The starting design is a nanobody that lies across a helical face of ATPase inhibitor subunit zeta from Rhizobium, using both its CDR loops and its framework.

Target sequence: MNALKMRAEASELSYAREREFQFRVDTQSKMQLALWAAEKLGHVDPNAYADELVTEDIIKRGGAIERLNRDFAEAGISVEGDEILSRLSAVLRQVSADMAA

Starting nanobody: QVQLQESGGGLVQAGGSLRLSCAASGTSFTIRLMGWYRQAPGKEREFVATINRDGKAYYADSVKGRFTISRDNAKNTVYLQMNSLKPEDTAVYYCAVIVSSIYDPSLYDAYWGQGTQVTVSS

Modelled complex:
């Protein structure tokens, strides 16, 4: 086994850990965003709503945001155009910081 | 912590079938979502199928009609039945789960398996 092959395998392990970290950050961030949204919507089962929202984001990139916009519109809840994105950004920063610690 | 044990991969001829399994074990968690992703050489990891606690399943367009996901909640196990396999299905298949703490259901985490190779020869 040559040293170049051993170094390539080590790089693949590091890359795999980075992808796992991103998956965990994205998942936790969308779950927290969903719980916030369920509260605004007055949902009786916030955790079930969070499961649905994350599922929609898994199925299609941007699906969580599309679902939130649709649900707020149907509920007659007015949100500023950047409020959802601003909250997602804040949650992403907090989750990333918590998981890096 | 949650540990994932994948099995069922292998080499198969085009048109053939394989069944993947992934068992989640550990303590102090509730499994919310279970699913499968895949990654072919030189490509990004892509969604294949997911199933929620109620048994509702969702699929990528590329596998609809050919793959079936199911779960056994008593065993914390998810399955992927892959029929009519094509060379384009060749990839490492990863099990993924989203869990919550039994002590605080608002605390979530997510885990990947180590992957199992599926190779479909023409």
């Amino acid at each position: 086994m040559n040293a170049l092959k051993m170094r390539a395998e080590a790089s693949e392990l590091s890359y795999a850990r980075e992808r796992e970290f991103q998956f965990r950050v994205d998942t936790q961030s969308k779950m927290q965003l969903a719980l916030w949204a369920a509260e605004k919507l007055g949902h009786v089962d916030p955790n079930a709503y969070a499961d649905e929202l994350v599922t929609e984001d898994i199925i299609k990139r941007g699906g969580a945001i599309e679902r939130l916009n649709r649900d707020f519109a149907e509920a007659g809840i007015s949100v500023e155009g950047d409020e959802i994105l601003s909250r997602l950004s804040a949650v992403l920063r907090q989750v990333s910081a918590d998981m890096a610690a | 912590q949650v540990q994932l044990q994948e099995s069922g991969g292998g080499l198969v001829q085009a048109g053939g079938s394989l069944r993947l399994s992934c068992a989640a074990s550990g303590t102090s968690f509730t499994i919310r979502l279970m699913g499968w992703y895949r990654q072919a050489p030189g490509k990004e990891r892509e969604f294949v199928a997911t199933i929620n606690r109620d048994g509702k399943a969702y699929y990528a367009d590329s596998v609809k009609g050919r793959f079936t996901i199911s779960r056994d909640n008593a065993k914390n196990t998810v399955y992927l039945q892959m029929n009519s396999l094509k060379p384009e299905d060749t990839a490492v298949y990863y099990c993924a789960v989203i869990v919550s703490s039994i002590y605080d259901p608002s605390l979530y985490d997510a885990y990947w398996g180590q992957g199992t190779q599926v190779t479909v020869s023409s």

Residues are numbered sequentially along each chain, not by an antibody scheme. All structures and binding outcomes here are predictions, with no affinity measurements behind them.

The nanobody's A96, I98, A110 and W112 cover the target's F23 and T27, while its F47 and Y58 rest against a patch around target I58 and I59. Binder Y108 meets target M31 and N47. Salt bridges join binder R32 to target D51 and binder D109 to target R24. Each candidate edits the nanobody and is compared with the baseline, the best design so far.

Y111D, in CDR3, makes the modelled interaction weaker. The tyrosine only grazes the target's F23, but the aspartate puts a negative charge near target E20. Repulsion is a likely cause, so even a marginal position can matter.

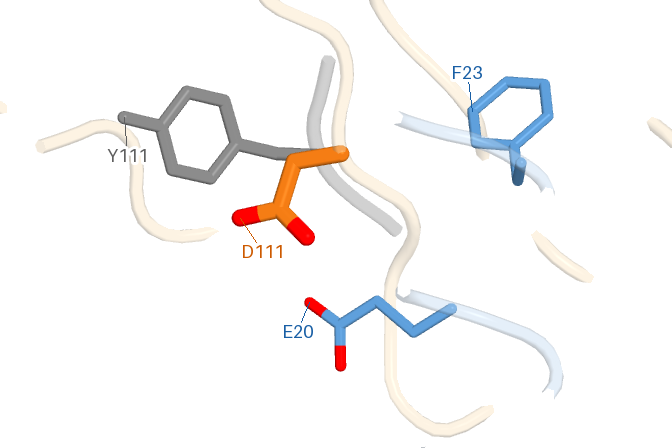
Y111D beside target E20 and F23, with the old side chain gray, the new one orange and target residues blue. Throughout, dashed lines are the polar contacts of just the one model drawn; the text counts only contacts that most of the models share.

With Y58Q in CDR2, predicted affinity falls. The tyrosine lies against target T55 and I59, whereas glutamine keeps only I59. A broad ring probably covers this patch better than a slim, polar side chain.

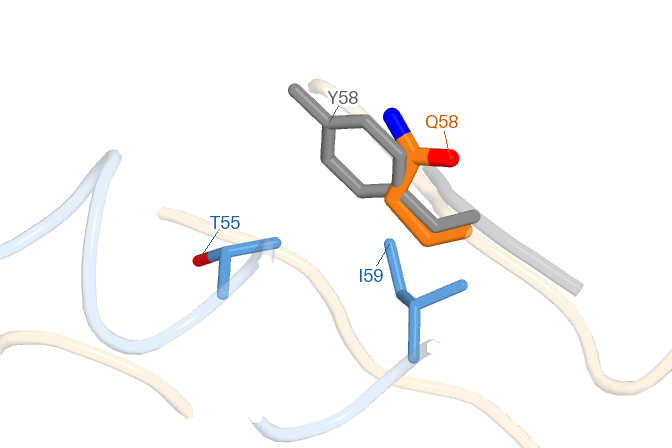
Y58Q with target T55 and I59.

R32I, in CDR1, is a poorer predicted binder. Arginine sits against target D51, pairs with its charge and hydrogen-bonds to the backbone of target N47. Isoleucine can form neither polar link, though the candidate's placement is too uncertain to say what it does instead.

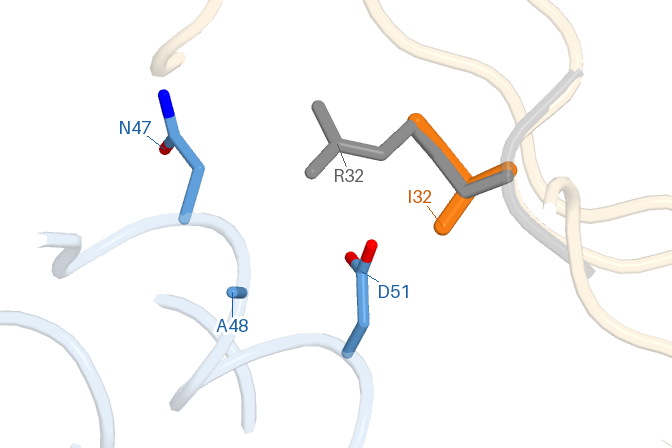
R32I with target N47, A48 and D51.

Next door, L33H leaves predicted affinity about level. Leucine lightly brushes target D51, V54, T55 and I58. Histidine settles against D51 and hydrogen-bonds to its backbone and to T55, while binder T50 gains contact with I58. The new bonds may only repay the cost of taking polar groups out of water, and leucine stays.

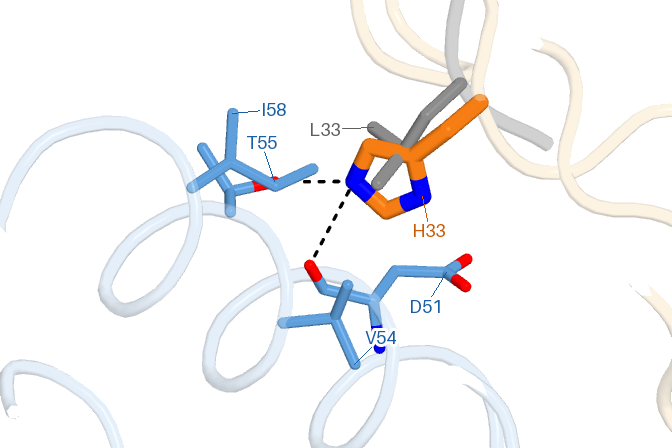
L33H with target D51, V54, T55 and I58.

The modelled interaction weakens with A110Q in CDR3. Alanine fits against target F23 and T27, but glutamine only skims F23. This spot seems to suit a small, nonpolar side chain.

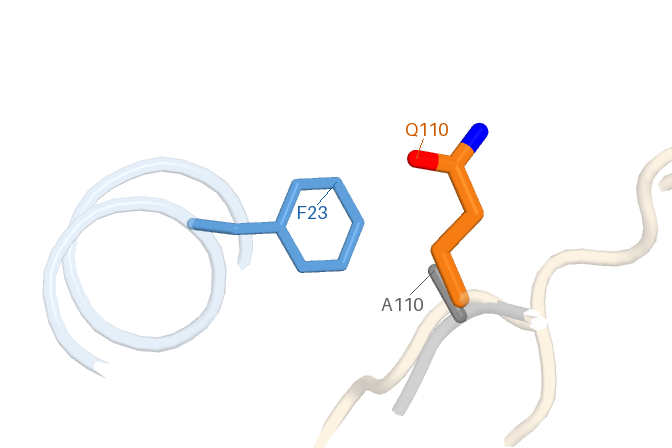
A110Q near target F23, with the old binder laid onto the new pose.

R32T lowers predicted affinity. Threonine makes only glancing contact with target M31 and D51, giving up the salt bridge and the bond to N47. With both isoleucine and threonine falling short, arginine's reach and positive charge look important.

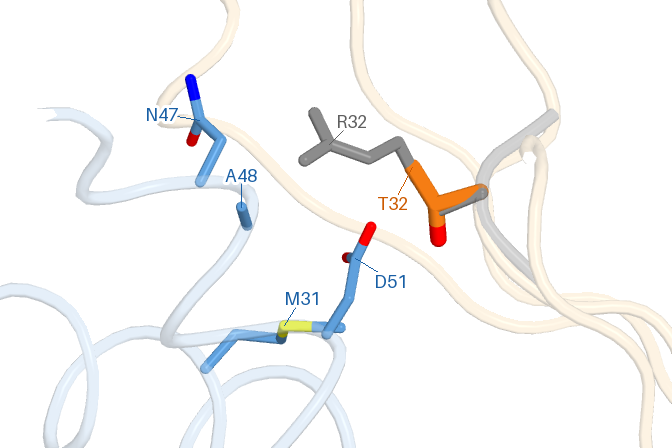
R32T with target M31, N47, A48 and D51.

S106D, in CDR3, is about as good a predicted binder as the baseline. Serine hardly reaches target L35, while aspartate rests on it and hydrogen-bonds to target N47. The cost of placing a charge against leucine may cancel that gain, and the edit is not kept.

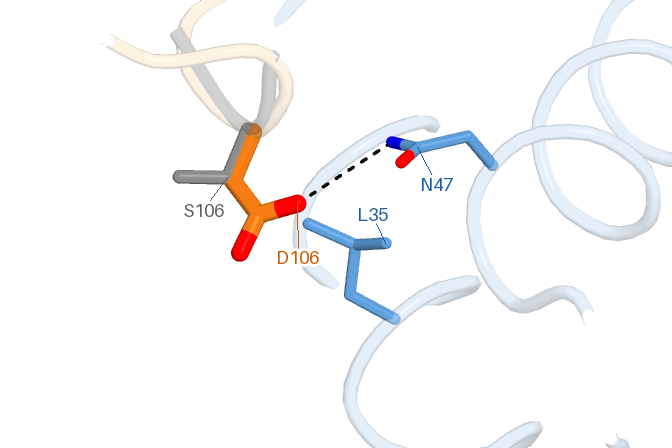
S106D with target L35 and N47.

Predicted affinity falls sharply with L33P. No reliable binding arrangement emerges to compare with leucine's light contacts. Proline restricts the backbone and removes its amide hydrogen, so it may distort CDR1 right beside R32.

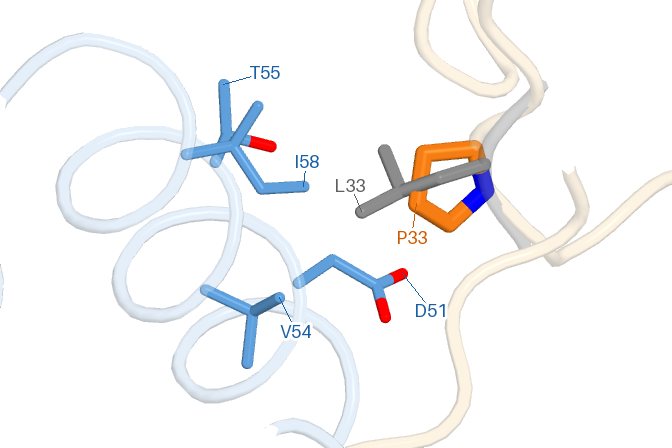
L33P with target D51, V54, T55 and I58, the variant laid onto the earlier design's pose.

L33V gives a weaker modelled interaction. Valine still brushes target T55 and I58 but no longer reaches D51 or V54. Since histidine is tolerated and valine and proline are not, length may count for more here than hydrophobicity.

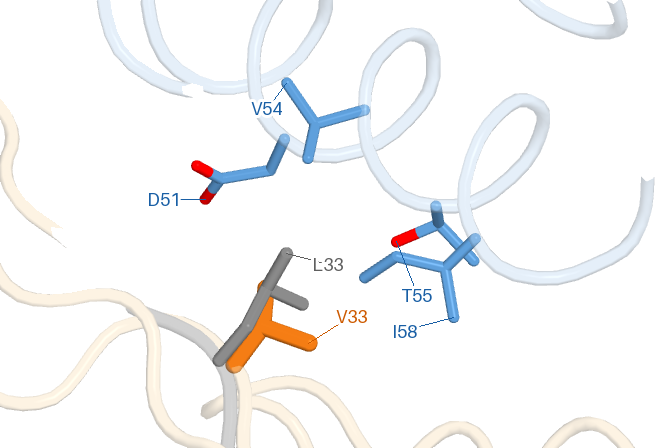
L33V with target D51, V54, T55 and I58.

With S106Y, predicted affinity rises. Where serine hardly meets target L35, tyrosine spreads over M31, L35, P46 and N47. Binder P105 also gains a backbone hydrogen bond to N47 and binder Y108 gains contact with target A50, although R32 loses its bond to N47. An aromatic ring plausibly suits this largely nonpolar patch better than serine or aspartate. This candidate becomes the baseline.

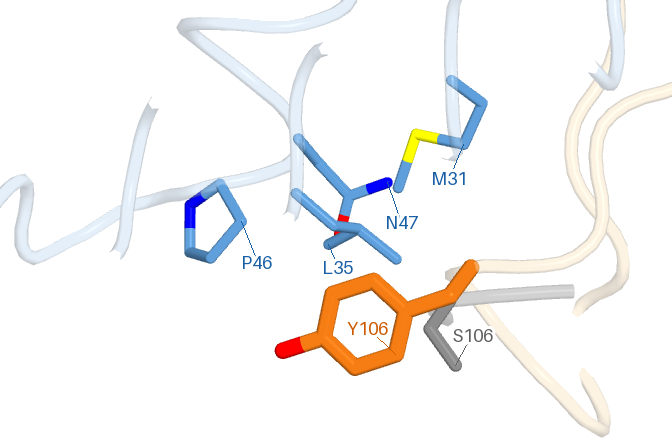
S106Y with target M31, L35, P46 and N47.

P105W, one step back along CDR3, is a much poorer predicted binder. The backbone bond to target N47 disappears, and tryptophan only grazes that residue. Binder Y106 also loses its hold on P46 and N47, and Y108 on A50. Proline may be shaping the loop so that its neighbours fit.

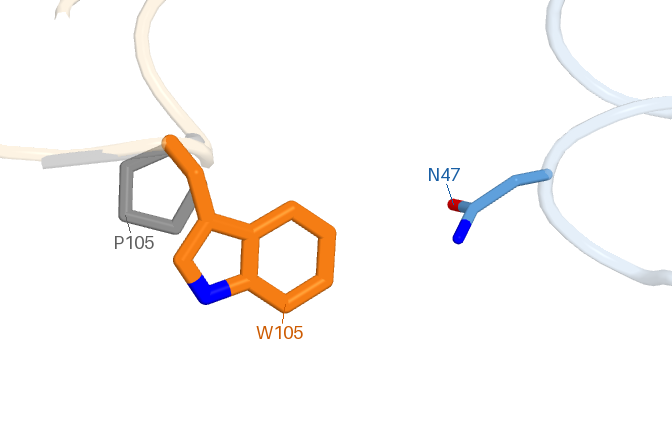
P105W near target N47, with the old binder laid onto the new pose.

I98N weakens the modelled interaction. Isoleucine presses on target T27, whereas asparagine has only faint contact with T27 and V54. Binder R32 regains its bond to N47, but P105 loses its own, and Y106 and Y108 slip off P46 and A50 respectively. Hydrophobic bulk here appears to help seat CDR3.

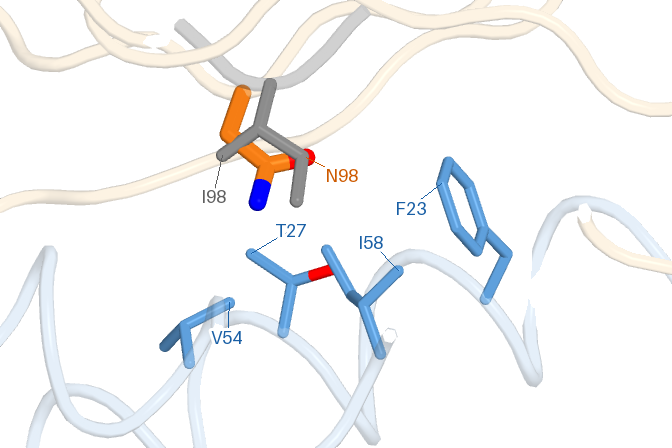
I98N with target F23, T27, V54 and I58.

Predicted affinity drops with L107I. Leucine's slight contact with target Q28 goes, along with the P105 bond to N47 and the packing of Y106 on N47 and Y108 on A50. Isoleucine branches closer to the backbone, which may be enough to shift the loop.

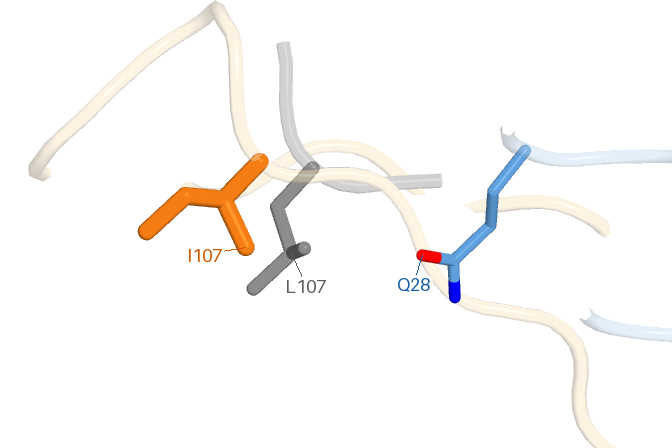
L107I with target Q28.

Y108W makes the modelled interaction much stronger. In the baseline, the tyrosine lies against target T27, M31 and A50 and hydrogen-bonds to N47 and D51. Tryptophan gives up those bonds but extends the packing to D51 and V54, keeping a backbone bond to target Q28. Binder Y106 gains its own backbone bond to Q28, while R32 loses packing on D51 but keeps the salt bridge. Filling this space between helices seems worth more than the lost hydrogen bonds. The edit joins S106Y in the baseline.

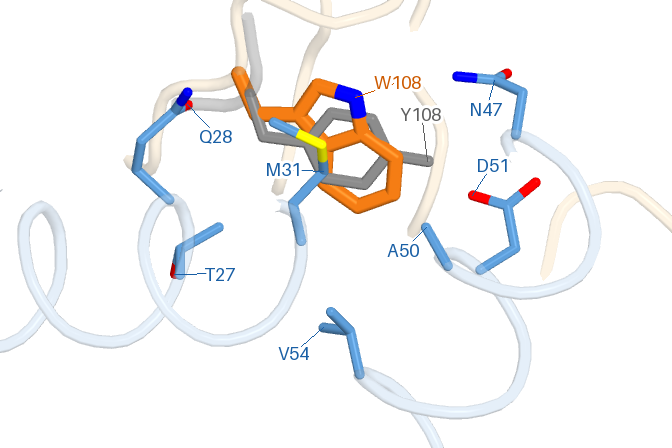
Y108W with target T27, Q28, M31, N47, A50, D51 and V54.

W108F brings a steep fall in predicted affinity. Phenylalanine keeps the backbone bond but lies against target Q28, M31, Q32 and L35, leaving T27, A50, D51 and V54. Binder Y106 loses M31, and R32's renewed contacts with N47 and D51 do not compensate. Lacking both tryptophan's size and tyrosine's hydroxyl, this ring may have too little to hold it in the same space.

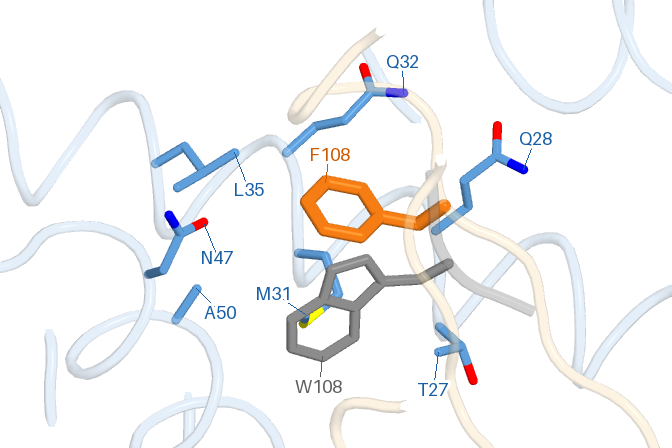
W108F with target T27, Q28, M31, Q32, L35, N47 and A50.

Y103D leaves the modelled interaction essentially unchanged. Neither side chain at this CDR3 position has lasting contact with the target, which probably explains the indifference. Tyrosine stays.

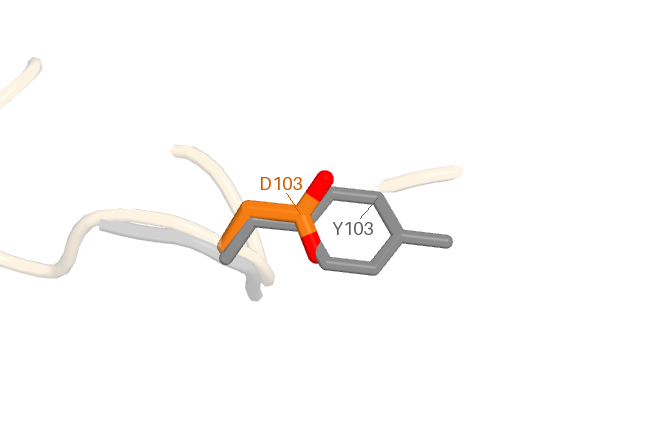
Y103D, with no target residue close enough to draw.

The best design is S106Y+Y108W, a far better predicted binder than the start, with a confidently modelled interface.

Final nanobody: QVQLQESGGGLVQAGGSLRLSCAASGTSFTIRLMGWYRQAPGKEREFVATINRDGKAYYADSVKGRFTISRDNAKNTVYLQMNSLKPEDTAVYYCAVIVSSIYDPYLWDAYWGQGTQVTVSS

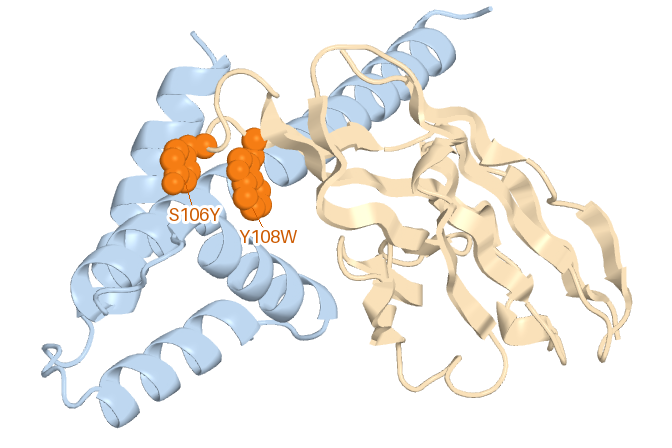
The final complex, with the target pale blue, the binder pale orange and the side chains changed from the start as orange spheres.

For this target, the predictions favor large aromatic side chains around its M31: tryptophan at binder position 108, reaching across to target A50 and V54, and tyrosine at 106, covering L35 and N47. They also favor keeping the binder's P105 and L107, which seem to position those rings. Against target F23 and T27, the preference is for small A110 and hydrophobic I98. Elsewhere, the binder does best with arginine at 32 facing target D51, tyrosine at 58 over T55 and I59, and leucine or histidine at 33. Binder F47, A96, D109 and W112 also carry the interface, though no candidate tests them.

The predictions argue against a negative charge near target E20, polar replacements at binder positions 58, 98 and 110, proline or valine at 33, and phenylalanine at 108. Extra hydrogen bonds alone bring no clear gain here, while the edits that raise predicted affinity both widen the packing against the target's helices.